Mutating a minibinder against a DinB-like protein

An arginine stood out at the target site, set in a loop just past a largely hydrophobic helical stretch and offering both a positive charge and a long side chain to lie against. It belonged to a DinB-like domain-containing protein from Granulicella. Every structure and every effect on binding described here was computed, not measured.

Target sequence: MHPVLQKLQRELHDGLAGLSAEQTQTRRGPDKWNIQQIVEHLLLTYESTRLLVEGRIAKGTPTKAMPTVQQRLGQFVIVTMGRFPGGRISPVMVSPPEGTVRMMSAKELDARVAEELYPMDALFAEAERMWGPSRRCMTHGALGSMTAQQWRRFHFVHGEHHLRQILATRTVMGV

Starting minibinder, 65 residues: SDRPLFEALGATIQAVAQTGGNLEKTIAMVKEMLRQEKNPKKRTSFRILIGGLKELLAEERAARQ

Backbone model:
Amino acid sequence: MHPVLQKLQRELHDGLAGLSAEQTQTRRGPDKWNIQQIVEHLLLTYESTRLLVEGRIAKGTPTKAMPTVQQRLGQFVIVTMGRFPGGRISPVMVSPPEGTVRMMSAKELDARVAEELYPMDALFAEAERMWGPSRRCMTHGALGSMTAQQWRRFHFVHGEHHLRQILATRTVMGV
Amino acid sequence: SDRPLFEALGATIQAVAQTGGNLEKTIAMVKEMLRQEKNPKKRTSFRILIGGLKELLAEERAARQ
């Protein structure tokens, strides 16, 4: 797996370390996701990306869409500079389940992260082999079309944004 | 906090819309926003965004060659 995503996996592992299934149900405040919900949001974003890249590979062609100037500015701030905006509402497709769900410990959540990150990055590597590392492979709904490496960087920046929320929740818990 | 950066980004995106994506005109508009801005963090953010716009302009010019 590419080093940037290996770093994300290690950081998520360290941020979750030692949490029981009950502890992952803690929220840092009312109307905030609990730790498991934060991780499930990340897993849904990896799954969404994987499915879109799979579709492009199956078609045999990368996206032809070019990002607008507005989208390139967003890519510059978020992907290149690594600054992710706070206070955004997630689309329903990547919103975690709200009902009764099976509680997951840190160990179980780590396994789920690995199950999604490794296949997603394998598809990025395949896209790079098929079309070259400079070709924009597929489109992000808000940021526009990006290369596989820009997608890896996006998931790193987005993952670290949510890791800070996990760490803030641990601070509230005293663990 | 990144609030000044995202406020400056929003203003820059509006400038792009007003110029119809014309990079030279957009850079000129954002330079005027920078000249009038007094908040140091927001001034820094505009400088960074102007730099990003200049990179896009250079890419556009290179594609003509």

In the starting model, that arginine, target Arg83, formed a salt bridge with binder Asp2. The binder's first helix laid Leu5, Phe6, Leu9, Ile13 and Val16 along the site, and its second contributed Leu23. From the third, Ile48, Leu53 and Leu56 met the target's helical stretch, while Glu59 paired with target Arg72.

I48Y, in the binder's third helix, ranked far worse than the starting design. Ile48 had rested against target Phe76 and Met81, whereas the tyrosine kept only Met81. A long, rigid ring with a polar tip probably fitted this hydrophobic spot poorly. The starting sequence remained the working design.

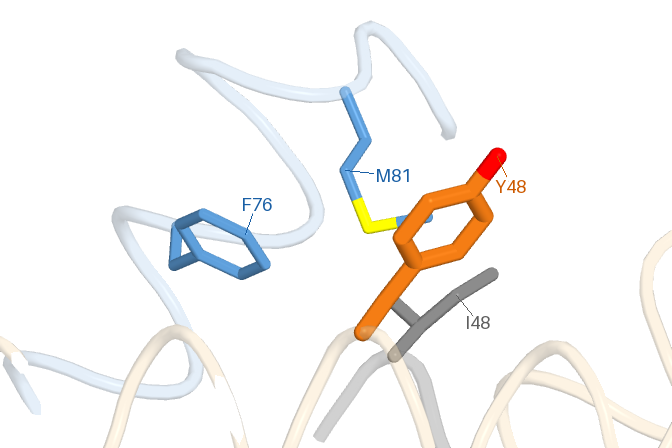
I48Y beside target Phe76 and Met81, with the old side chain in gray, the new one in orange and target residues in blue. The close-ups each come from a single predicted structure, whose polar contacts are dashed; the text goes by what most predictions agree on, which may be fewer bonds.

F6I, in the first helix, ranked far lower than the working design and was dropped. Phe6 had lain against target Val77, Arg83, Phe84 and Pro85, where helix gives way to loop. The mutant could not be placed reliably on the target, so there were no new contacts to compare. A branched isoleucine may have been a poor substitute for a flat ring.

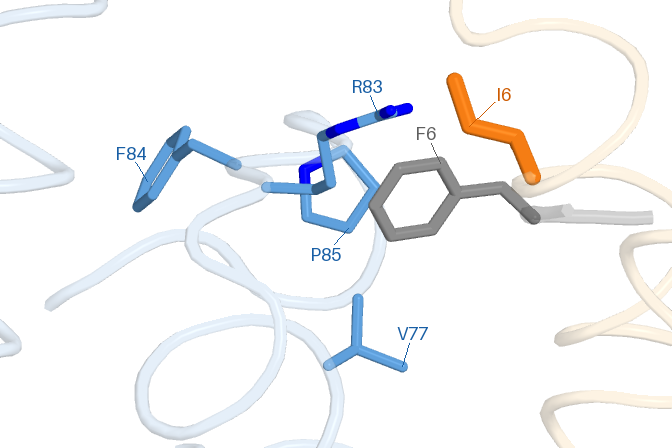
F6I with target Val77, Arg83, Phe84 and Pro85.

With G21S, in the loop between the binder's first two helices, predicted affinity was higher. Gly21 had only grazed target Val69, and the serine brushed both Val69 and Gln70. Such faint contacts did not explain the gain, although serine, being less flexible than glycine, might have steadied the loop. This mutant became the working design.

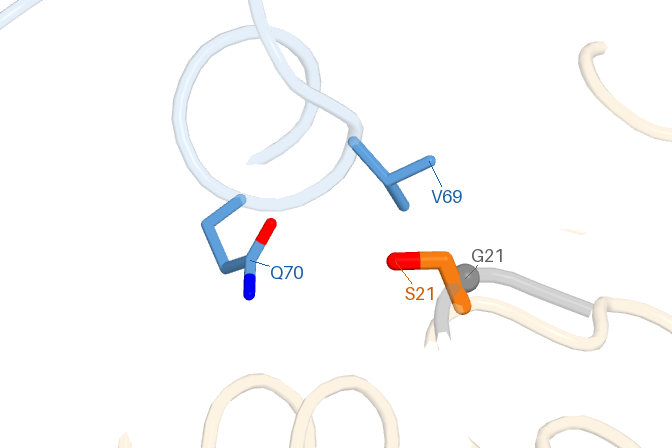
G21S near target Val69 and Gln70.

I13L, in the first helix, was expected to reduce affinity. The leucine kept the isoleucine's contact with target Gln70 and also reached Leu73, but binder Leu9 lost its own contact with Leu73. Shifting the branch point of the side chain seemed to have gained a contact at a neighbor's expense. Ile13 was retained.

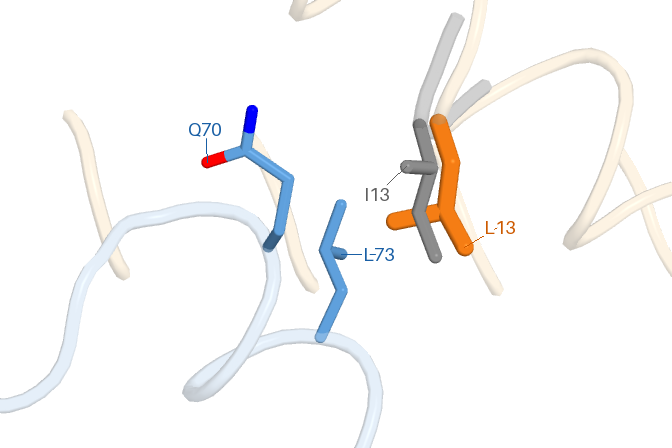
I13L with target Gln70 and Leu73.

The third-helix mutation G52K ranked higher than the working design. Glycine had scarcely reached target Phe76, while lysine settled against both Leu73 and Phe76. Its long hydrocarbon stem probably covered hydrophobic surface that glycine had left open, and lysine also suits a helix better. Its positive charge lay close to target Arg72, apparently at a tolerable cost. The working design now carried G21S/G52K.

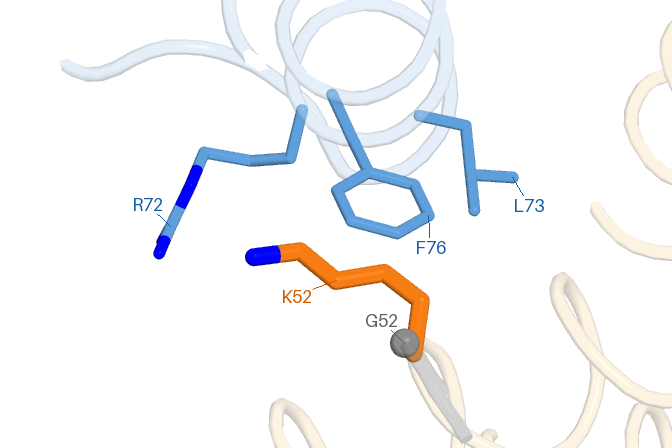
G52K alongside target Arg72, Leu73 and Phe76.

I48V left predicted affinity about where it was. Valine touched target Phe76 and Met81 just as isoleucine had, suggesting that a compact, branched hydrophobic residue was enough at this third-helix position, even one a carbon shorter. With nothing gained, Ile48 stayed.

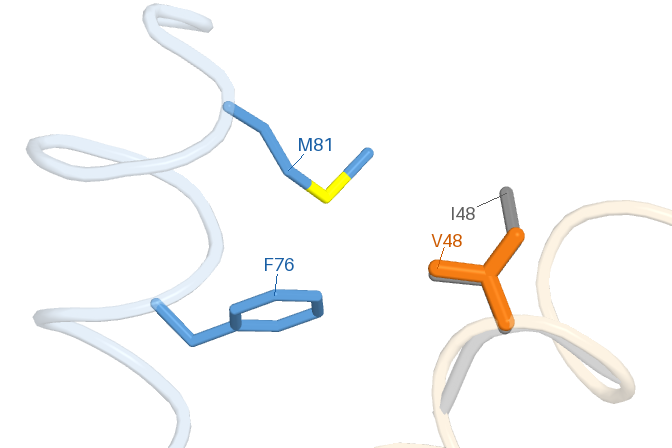
I48V next to target Phe76 and Met81.

K52R ranked about level with the working design and was not adopted. Like lysine, arginine leaned on target Leu73 and Phe76 and brought a positive charge near Arg72. Both side chains have a long stem and a charged end, which may be why they were interchangeable here.

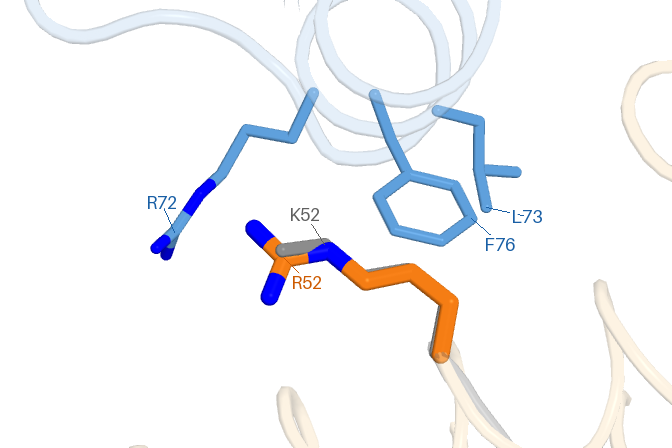
K52R with target Arg72, Leu73 and Phe76.

L56V, farther along the third helix, made no appreciable difference to the ranking. Leucine had sat against target Arg72, and the shorter valine still did. That contact seemed not to need the full reach of leucine. The working design kept Leu56.

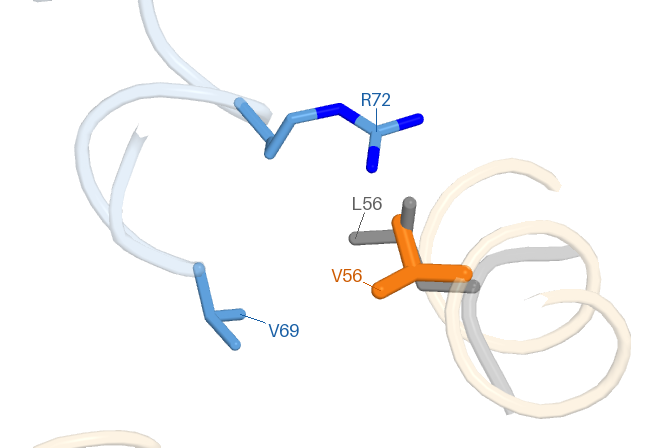
L56V shown with target Val69 and Arg72.

For F6W, predicted affinity was essentially unchanged. Tryptophan met target Val77, Arg83, Phe84 and Pro85, as phenylalanine had, although binder Asp2 no longer nestled against Arg83. The junction of helix and loop appeared to accept a larger aromatic ring without any net benefit, and Phe6 was left in place.

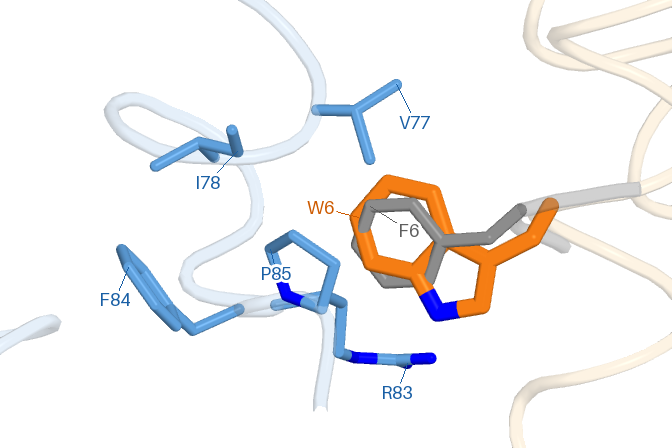
F6W among target Val77, Ile78, Arg83, Phe84 and Pro85.

K52L ranked worse than the working design. Leucine preserved the contacts with target Leu73 and Phe76 and removed the like charge near Arg72, so the contacts alone did not account for the loss. Since lysine and arginine had fared alike, the position may have favored a long, flexible side chain whose polar end could reach water. Lys52 remained.

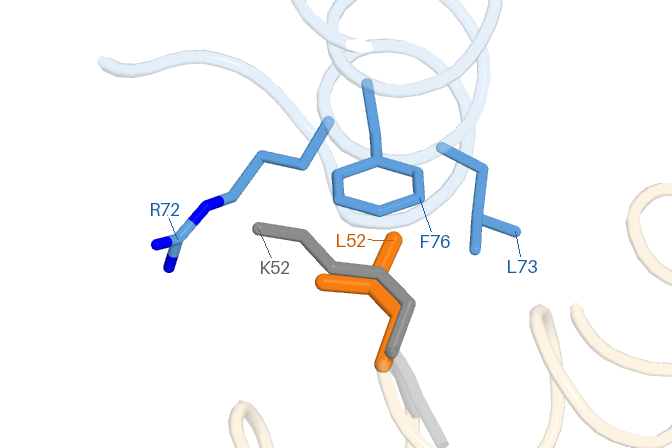
K52L beside target Arg72, Leu73 and Phe76.

Predicted affinity was lower with F6A, and the mutation was set aside. Alanine still touched target Pro85 but gave up the contacts that phenylalanine had made with Val77, Arg83 and Phe84. A methyl group presumably could not span that surface. Size alone was unlikely to be the whole story, because isoleucine had also fared badly and only tryptophan had matched phenylalanine.

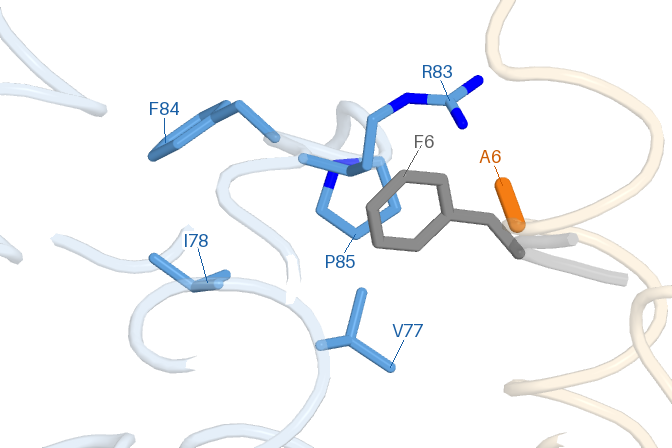
F6A with target Val77, Ile78, Arg83, Phe84 and Pro85.

L49K, in the third helix, ranked far lower than the working design. Leu49 had made only glancing contact with target Leu73 and Val77, yet the lysine mutant yielded no trustworthy model of the complex. One possibility was that the leucine supported the binder's own core next to the interface, where a charge would be costly to bury. The mutation was discarded.

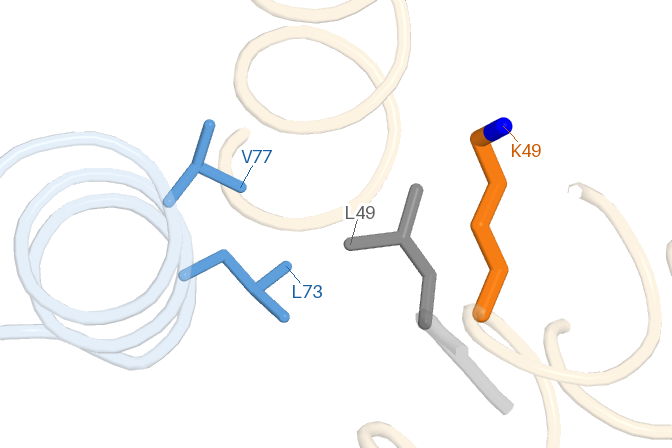
The L49K mutant overlaid on the earlier design's pose, with target Leu73 and Val77.

E59D, toward the end of the third helix, ranked much the same as the working design. Glutamate had formed a salt bridge with target Arg72, while the shorter aspartate made no lasting contact with the target. The close approach of binder Lys52 to the charge of Arg72 also disappeared. Either the bridge mattered little or its loss was offset by reduced repulsion. Glu59 was kept.

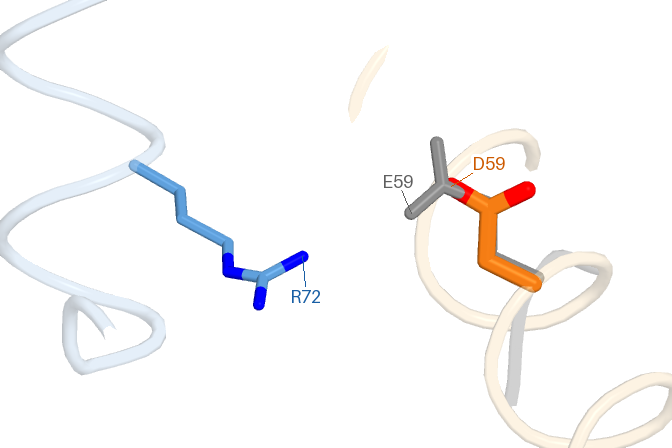
E59D and target Arg72.

R43K was expected to leave affinity largely unaltered. Neither arginine nor lysine held a steady contact with the target from this third-helix position, and the swap conserved the positive charge, so there was probably little for it to disturb. It was not carried forward.

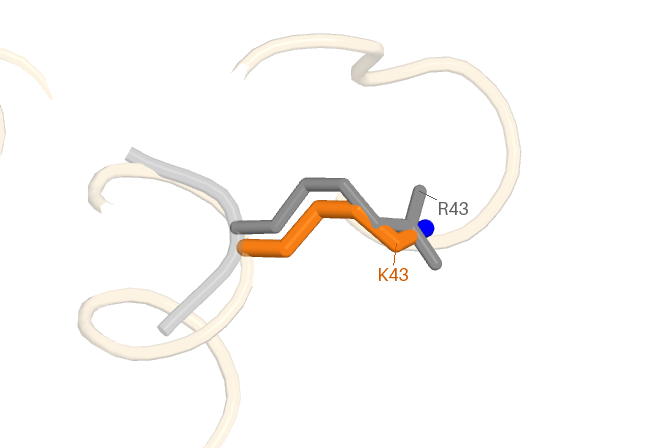
R43K, with no target residue near enough to be drawn.

I48Y, made this time on the G21S/G52K working design, ranked far worse. Where isoleucine had contacted target Phe76 and Met81, the tyrosine mutant now had no dependable placement at all. The adopted mutations had evidently not made tyrosine acceptable at this position, and Ile48 stayed.

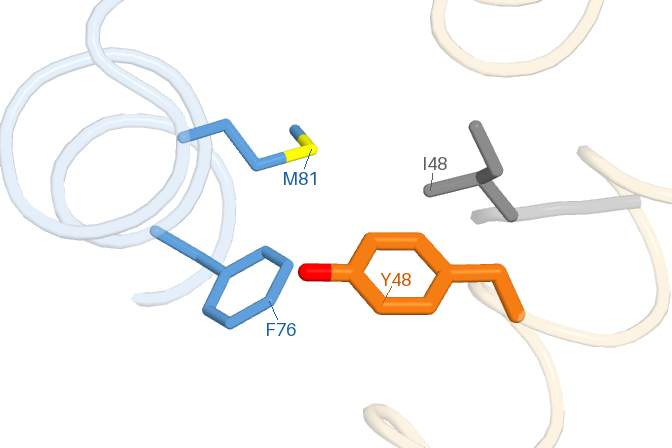
I48Y on the G21S/G52K design, with target Phe76 and Met81.

L23V, in the second helix, was expected to reduce affinity sharply. Leu23 had pressed against target Val69, but the valine turned up at the opposite end of the site, just skimming Met81 and Arg83. Binder Leu5 lost target Val77, and binder Lys52 moved away from target Leu73 and Arg72. This pattern pointed to a repositioning of the whole binder, perhaps because leucine had been needed to anchor it at Val69 or to brace its helices. Leu23 was retained.

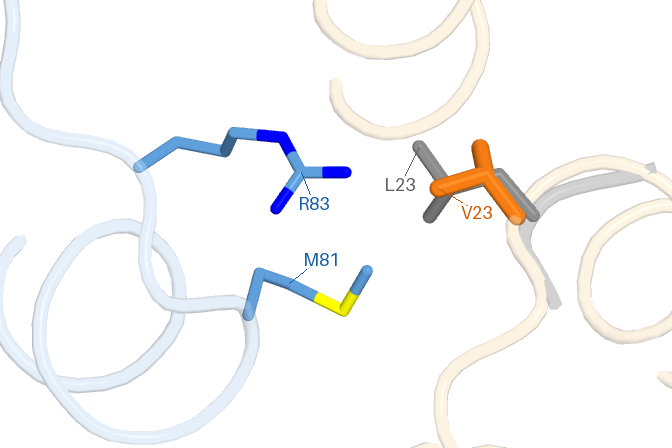
L23V with target Met81 and Arg83, the old binder overlaid on the new pose.

The best design overall was G21S/G52K. It ranked far better than the starting design, and its confidently predicted interface kept the original contacts while adding those of Lys52.

Final sequence: SDRPLFEALGATIQAVAQTGSNLEKTIAMVKEMLRQEKNPKKRTSFRILIGKLKELLAEERAARQ

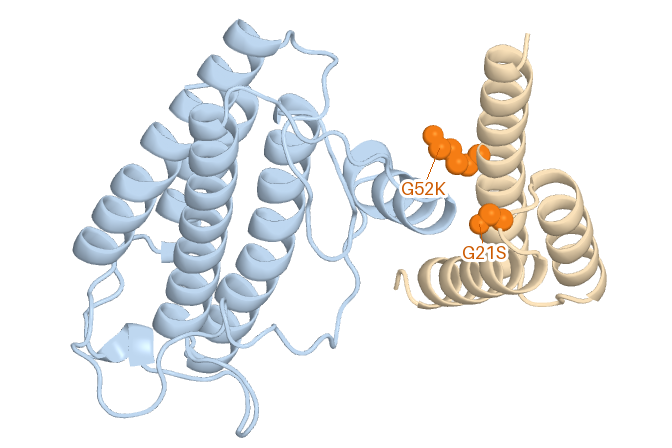
The whole final complex, with the target in pale blue, the binder in pale orange and the side chains changed by G21S/G52K as orange spheres.

Taken together, the predictions favored a binder with a closely fitted hydrophobic face along the target's helical stretch from Val69 to Met81. They called for an aromatic ring at binder position 6 to span target Val77 and the Arg83 to Pro85 loop, and a compact branched residue, isoleucine or valine, at 48 against target Phe76 and Met81. Leucine was preferred at 23 by target Val69, isoleucine at 13 by target Gln70, and serine over glycine at 21. Position 52 did best with a long, charge-tipped lysine or arginine lying across target Leu73 and Phe76. Binder Asp2, Leu5, Leu9, Val16 and Leu53 also lined the interface but were never varied, while positions 43, 56 and 59 tolerated conservative swaps.

The predictions disfavored isoleucine or alanine at 6, tyrosine at 48, glycine or leucine at 52, and lysine at the hydrophobic position 49. They also argued against the mild-looking I13L and L23V, where the shape of the side chain appeared to matter beyond its hydrophobicity.